Side-chain replacements in a minibinder against a copper-binding protein

The starting design was an 88-residue helical minibinder that sat with its third and fourth helices, and the loop between them, against the strands and an adjoining loop of a copper-binding protein from Burkholderiales. Nothing was measured here: all structures and outcomes came from computational prediction.

Target sequence: MKWVFAFLLCGVSMGTVQAHNHAHSHGAGHEAAAPAATDEWVDGEVRKLELAAGKVQLKHGPIKHMDMPPMTMVFHVKEPALLNGLQVGDKLKFRVVREGGKFMVTEIQR

Starting binder sequence: PSRMVKIAREIIQFLRENPSAAYRDKLEALEGLLAAAENLDEDEFFRRFERIYMYYVDYPDDDSDRQEALQMFFYRIYRYYRARRRAQ

The predicted pose of the binder on its target:
């Protein structure tokens, strides 16, 4: 017999992935793997702000999770509020992902 | 022709169709690189390409849509080259 009814012995928890809203509740109890590649804080300096377009040009340090050298790029922001209070010349740390064909800033820390 | 050479031709086409004084020297340098490409291995081609791309000071007054398009072309070449290097 090559097949085993392992679902009886391993319980039924292997399929317990739940749908959830991003804003709710999946903090300290997570069993699913955290999103990879979002732990890195990247150094940046604000070169240009386009608030209405939700864009920021950053002169950034290396981005290790993207294997990217230091350079200046145009980033989109995940939420417009991330740009509140920024000025050209500000130095910051940010998190970034590739999303929808764009470089998307997900968090900023001053 | 290598994939990097093909993408560099796309950059040249883009810059010719979307002219800007800010990128004139970059366009001329890329044209010169392509003219030399048959005599370069991939490492030397990428090194020269990267230098051409990174040499410019930022252009805070330039159209951010153009900058975003150019950075995506660079990212395509960069990812291809880095993948080739890791496989070696």
């Amino acid at each position: 017999m090559k097949w085993v009814f392992a679902f009886l012995l391993c319980g039924v928890s292997m399929g317990t992935v739940q749908a959830h809203n991003h804003a709710h509740s999946h903090g300290a109890g997570h069993e699913a793997a955290a999103p990879a590649a979002t732990d890195e804080w990247v150094d940046g300096e604000v070169r240009k702000l386009e608030l209405a377009a939700g864009k920021v040009q950053l002169k950034h340090g290396p981005i290790k999770h993207m294997d990217m050298p230091p350079m200046t790029m145009v980033f989109h922001v995940k939420e417009p509020a991330l740009l509140n209070g920024l000025q050209v010349g500000d130095k910051l740390k940010f998190r970034v992902v590739r999303e929808g064909g764009k470089f998307m800033v997900t968090e900023i820390q001053r | 022709p290598s994939r990097m050479v093909k993408i560099a031709r796309e950059i040249i086409q883009f810059l010719r169709e979307n002219p800007s004084a800010a990128y004139r020297d970059k366009l001329e340098a890329l044209e010169g690189l392509l003219a030399a490409a048959e005599n370069l291995d991939e490492d030397e081609f990428f090194r020269r390409f990267e230098r051409i791309y990174m040499y410019y000071v930022d252009y805070p007054d330039d159209d951010s849509d153009r900058q975003e398009a150019l950075q995506m072309f660079f990212y395509r070449i960069y990812r291809y080259y880095r993948a080739r290097r890791r496989a070696q």

Helix 4 made most of the contacts. At its start, Ser64, Asp65 and Glu68 gathered around target Lys55. Midway along, Gln71 hydrogen-bonded to the backbone of target Val74, while Phe74 and Tyr75 lay on target methionines. At its end, Tyr78, Arg82 and Arg86 met target Asp67. The binder's loop ran past target Arg47 and Lys48.

With valine in place of Pro60, alanine in place of Tyr75 and phenylalanine in place of Tyr78, binding was expected to decrease relative to the starting design, the first incumbent. Alanine gave up the ring's packing on target Met68 and Phe103, and hydrogen bonds to target Lys48 and Asp67 disappeared at the other positions. Uncovering that hydrophobic patch probably hurt, though the replacements cannot be separated.

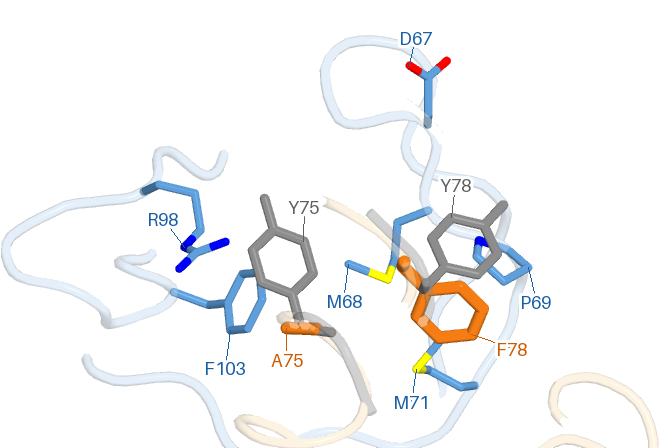
Alanine in place of Tyr75 and phenylalanine in place of Tyr78, with old side chains gray, new ones orange, and target residues including Asp67, Met68 and Phe103 blue. The close-ups each come from a single predicted structure, whose polar contacts are dashed; a bond that most other predictions lack is treated as absent in the text.

The next mutant had glutamine in place of Asp58, tryptophan in place of Asp62 and isoleucine in place of Gln71, and predicted binding was greatly diminished. The loop lost its salt bridge to target Arg47 and a backbone hydrogen bond to target Lys48. Isoleucine still touched target Met73 but had no amide to offer the Val74 backbone. Nonpolar contact apparently did not repay the lost polar pairing.

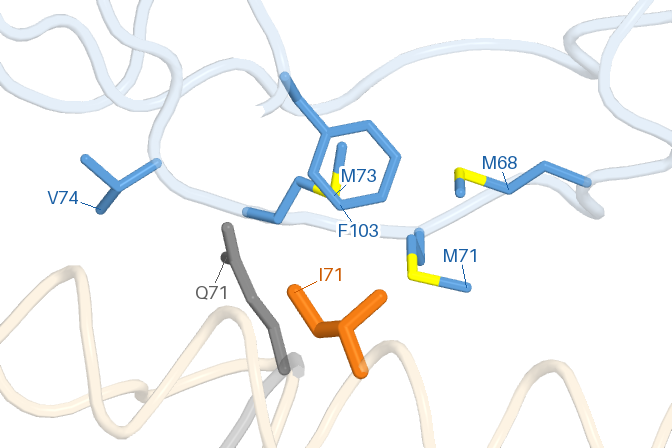
Isoleucine in place of Gln71, with target Met73, Val74 and Phe103.

For tyrosine in place of Asp58 and lysine in place of Ser64, modelled affinity was severely compromised. The complex could not be placed reliably, leaving only the old contacts to reason from. Tyrosine removed the charge facing target Arg47, and lysine put a long cation where a small hydroxyl had bridged target Glu50 and Lys55.

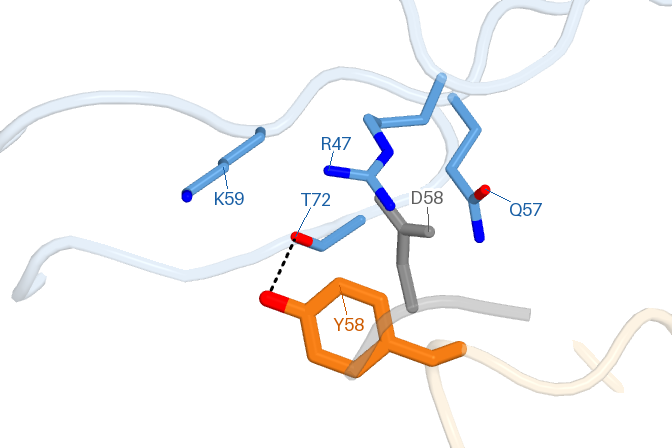
Tyrosine in place of Asp58, with target Arg47, Lys59 and Thr72.

Given leucine in place of Gln71, phenylalanine in place of Met72 and lysine in place of Tyr78, the binder ended up much weaker in the prediction. No trustworthy arrangement emerged. These helix 4 positions had contacted target Val74, Phe103 and Asp67 respectively, and leucine's inability to hydrogen-bond to the target strand was one plausible cause.

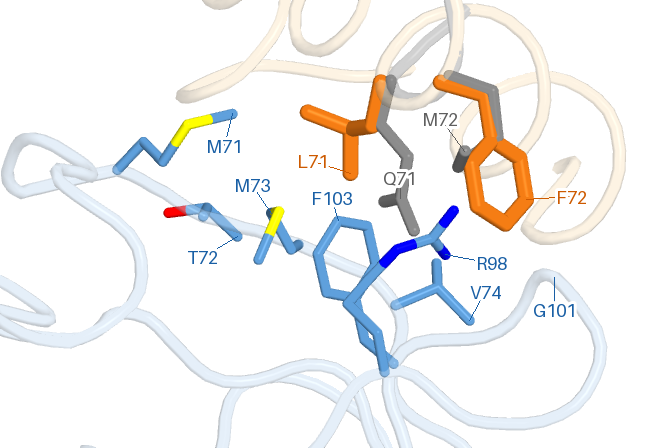
Leucine in place of Gln71 and phenylalanine in place of Met72, laid onto the earlier pose beside target Met73, Val74 and Phe103.

Arginine in place of Ser2 with leucine in place of Phe45 was predicted to weaken binding. Neither position, one near the N-terminus and one in helix 3, had a stable target contact before or after. Binder Asp58 nevertheless lost its salt bridge to target Arg47, and binder Glu68 its packing on target Val74. The contacts do not explain how the effect travelled.

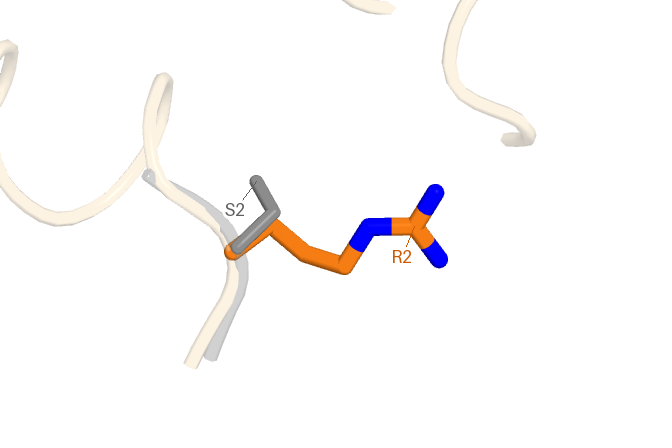
Arginine in place of Ser2, with the old binder laid onto the new pose and no target residue near enough to draw.

Computed affinity fell sharply with leucine in place of Glu50, histidine in place of Glu68 and glutamine in place of Arg82. The binder's placement became uncertain. Its Glu50 had only grazed target Pro69, so the likelier costs were the charges that had paired with target Lys55 and Asp67 at opposite ends of helix 4.

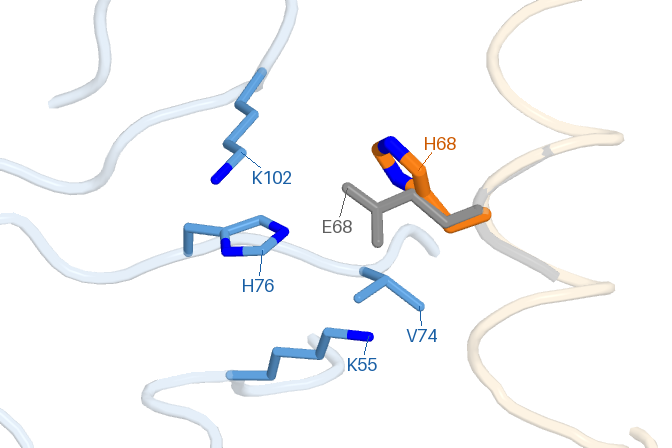
Histidine in place of Glu68, laid onto the earlier pose beside target Lys55, Val74 and His76.

Once alanine stood in place of Asp65 and aspartate in place of Glu68, binding was expected to drop steeply. Neither new residue paired with target Lys55. The shorter aspartate kept a hydrogen bond to target His76, but the binder shifted and lost links to target Arg47, Lys48 and Glu50. With Asp65 gone, charge alone at position 68 seemed insufficient without glutamate's reach.

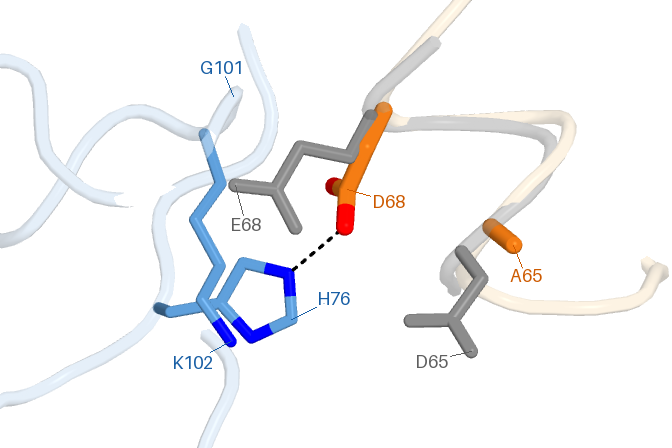
Alanine in place of Asp65 and aspartate in place of Glu68, with target His76 and Lys102 and the old binder laid onto the new pose.

Next came serine in place of Val57, leucine in place of Tyr78 and glutamine in place of Arg79, which enhanced predicted binding. Valine had made no lasting contact from the loop, whereas serine hydrogen-bonded to the backbone of target Thr72. Leucine gave up tyrosine's hydrogen bond but rested on target Asp67 and Met68, and position 79 stayed out of contact. Helix 3 gained packing on target Pro69 and Pro70, while binder Arg86 lost its salt bridge. The new bond to the strand may have helped, though no replacement was isolated. This mutant became the incumbent.

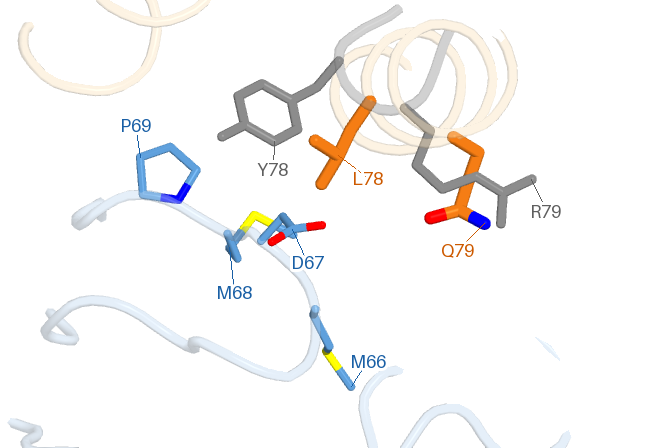
Leucine in place of Tyr78 and glutamine in place of Arg79, with target Met66, Asp67, Met68 and Pro69.

On that background, leucine in place of Glu50 and asparagine in place of Ser57 compromised modelled affinity. Asparagine kept the hydrogen bond to target Thr72, but leucine left target Pro69, and binder Met54 and Asp58 lost packing on target Pro70 and Arg47 respectively. Keeping the bond was apparently not enough when the surrounding fit changed.

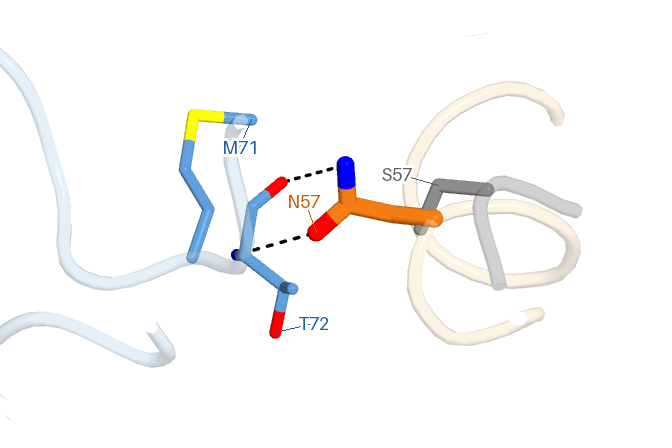
Asparagine in place of Ser57, with target Met71 and Thr72 and the old binder laid onto the new pose.

With asparagine in place of Met72 and tyrosine in place of Phe73, the design came out as a stronger predicted binder. Methionine had merely brushed target Arg98, Gly101 and Phe103, whereas asparagine, whose amide oxygen suits a guanidinium group, hydrogen-bonded to Arg98. Position 73 had no steady contact either way, so the new bond is the simpler explanation, although tyrosine could have acted indirectly. Both replacements passed into the new incumbent.

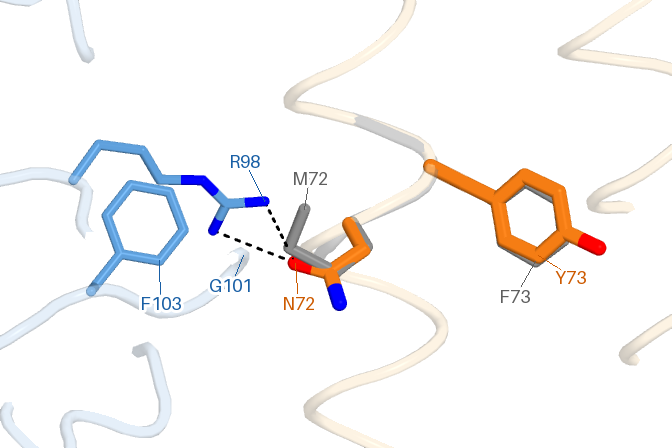
Asparagine in place of Met72 and tyrosine in place of Phe73, with target Arg98 and Phe103 and the old binder laid onto the new pose.

Isoleucine in place of Met54 with glutamate in place of Asp58 was predicted to weaken binding. Isoleucine touched target Pro69 but no longer Pro70. Glutamate preserved the salt bridge to target Arg47, yet binder Pro60 lost its hold on Arg47 and Lys48, as though the longer acid had displaced the loop.

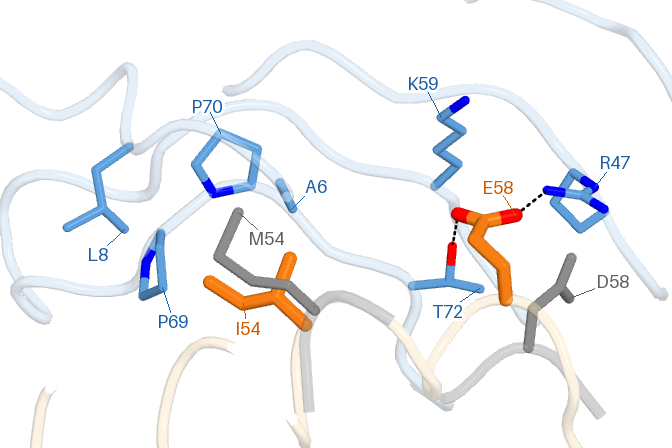
Isoleucine in place of Met54 and glutamate in place of Asp58, with target Arg47, Pro69 and Pro70 and the old binder laid onto the new pose.

Against the incumbent, computed affinity decreased greatly with aspartate in place of Glu50, phenylalanine in place of Asp65 and glycine in place of Glu68. There was no dependable pose to inspect. Target Lys55 had again been deprived of its acidic partners, and glycine may also have loosened helix 4.

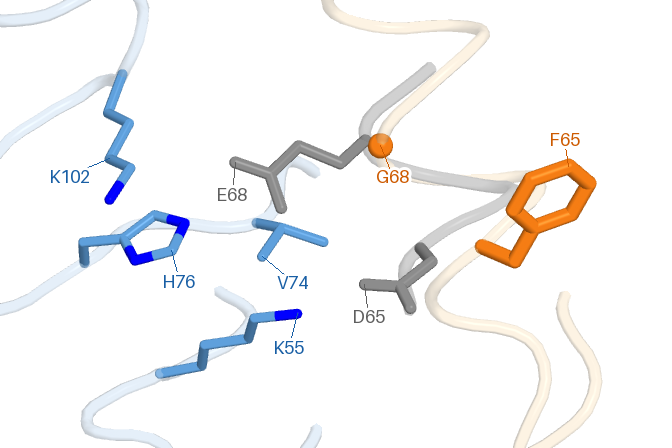
Phenylalanine in place of Asp65 and glycine in place of Glu68, laid onto the earlier pose beside target Lys55, Val74 and His76.

With serine in place of both Pro60 and Asp62, binding was expected to decrease. Position 62 kept its hydrogen bond to target Lys48, as a backbone contact can, but Ser60 let go of target Arg47 and Lys48, and binder Ser57 lost its bond to target Thr72. Proline's rigidity may have held this loop in register.

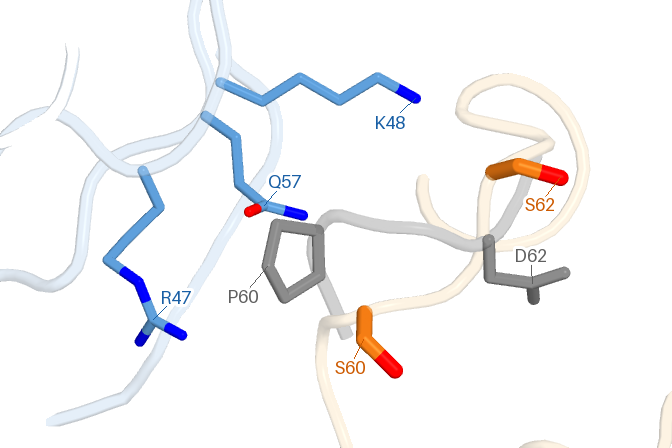
Serine in place of Pro60 and of Asp62, with target Arg47, Lys48 and Gln57.

Another mutant carried glutamate in place of Asn72 and leucine in place of Arg82, and predicted binding was essentially unaffected. Glutamate turned the hydrogen bond with target Arg98 into a salt bridge, while leucine still touched target Asp67 without pairing with its charge. Gain and loss may have cancelled, or both may have been small. The incumbent stayed.

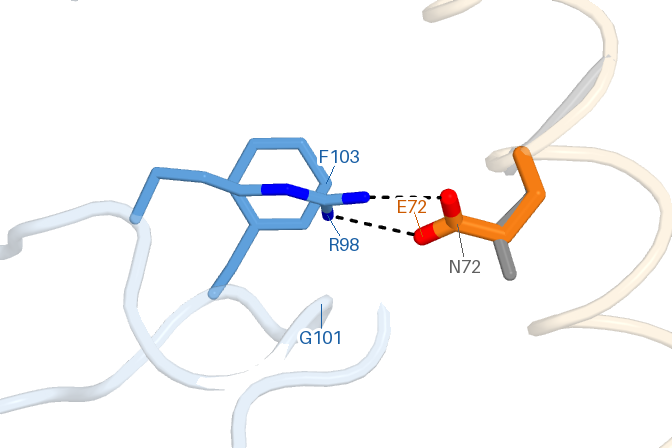
Glutamate in place of Asn72, with target Arg98 and Phe103 and the old binder laid onto the new pose.

Modelled affinity for serine in place of Asp58 and valine in place of Phe74 was badly compromised. Neither smaller side chain kept a steady contact. The acid had paired with target Arg47, and the ring had covered target Met68, Pro69 and Met71, so the binder probably lost a charged anchor and a hydrophobic one together.

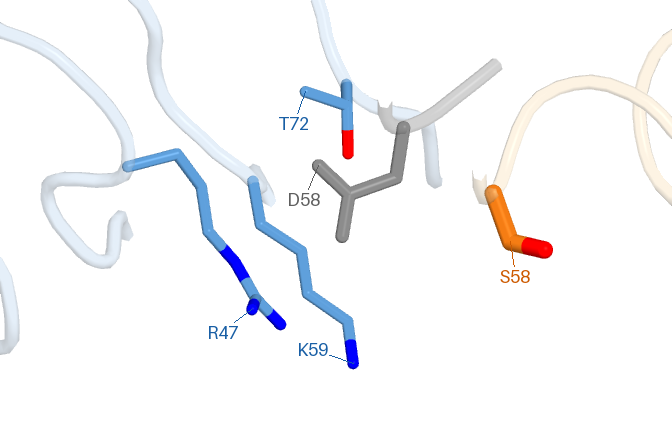
Serine in place of Asp58, with target Arg47, Lys59 and Thr72.

Histidine in place of Ser64, leucine in place of Asn72 and asparagine in place of Leu78 left a far weaker predicted binder. Histidine lay against the target without serine's hydrogen bonds to target Glu50 and Lys55, and leucine could not bond to target Arg98. Asparagine reached the backbone of target Asp67 but gave up leucine's packing, and apparently could not compensate.

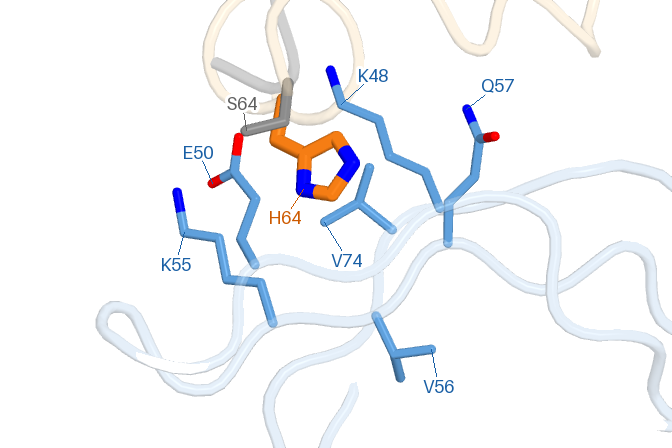
Histidine in place of Ser64, with target Lys48, Glu50, Lys55 and Val74.

Alanine in place of Glu68, leucine in place of Gln71 and proline in place of Tyr75 were predicted to weaken binding drastically. No convincing complex resulted. The replacements removed the polar groups facing target Lys55, His76 and the Val74 backbone, along with the ring on target Phe103, and proline probably distorted helix 4.

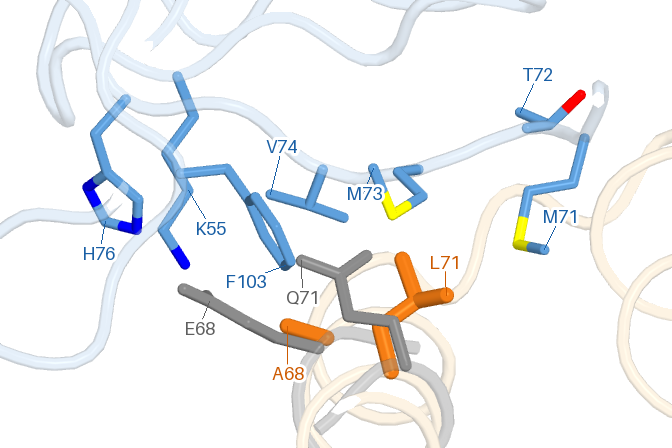
Alanine in place of Glu68 and leucine in place of Gln71, laid onto the earlier pose beside target Lys55, Val74 and His76.

With tryptophan in place of Glu50 and alanine in place of Arg82, computed affinity fell far below the incumbent's. The new residues still touched target Pro69 and Asp67 respectively, but the Asp67 salt bridge was gone and the binder shifted, pulling its Met54 off the target prolines and breaking the bond from its Ser57 to target Thr72. Since losing Arg82 had been tolerated once, albeit with a new salt bridge elsewhere, tryptophan's bulk is a reasonable suspect.

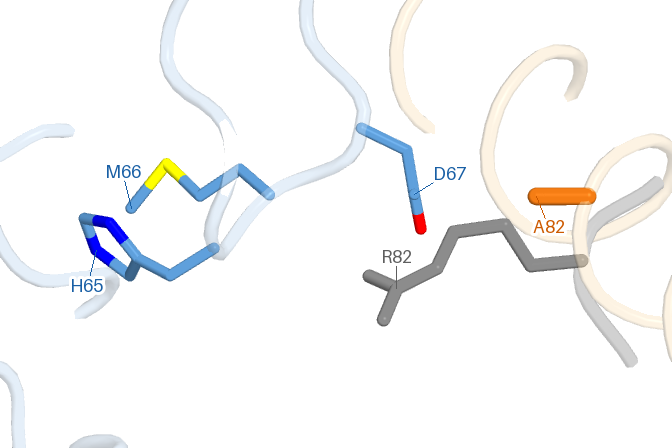
Alanine in place of Arg82, with target His65, Met66 and Asp67.

The best design overall carried serine in place of Val57, asparagine in place of Met72, tyrosine in place of Phe73, leucine in place of Tyr78 and glutamine in place of Arg79. It was predicted to bind far better than the start, with a confidently modelled interface.

Final binder sequence: PSRMVKIAREIIQFLRENPSAAYRDKLEALEGLLAAAENLDEDEFFRRFERIYMYYSDYPDDDSDRQEALQNYFYRILQYYRARRRAQ

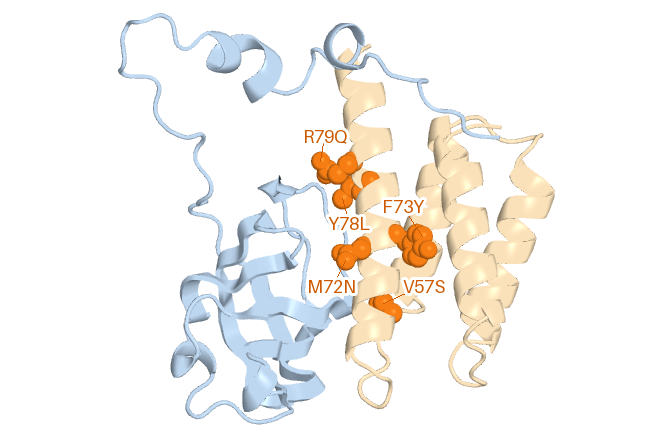
The final complex, with the target pale blue, the binder pale orange and side chains that differ from the start as orange spheres.

The predictions favored a binder that met the target's strands with polar groups of suitable length: Ser64, Asp65 and Glu68 around target Lys55, Asp58 at target Arg47, and Ser57 and Gln71 on the backbone of target Thr72 and Val74, with Pro60 probably steadying the loop. Binder position 72 suited an amide, or perhaps an acid, facing target Arg98. Hydrophobic side chains belonged on the target's methionines, prolines and Phe103, where binder Met54, Phe74, Tyr75 and Leu78 lay. The salt bridges to target Asp67 looked more negotiable.

Because every mutant combined replacements, these single-position preferences remain inferences. The predictions disfavored removing or resizing the acids facing target Arg47 and Lys55, trading Gln71 for a hydrocarbon, stripping the rings from binder positions 74 and 75, and adding bulk at binder positions 50 and 64.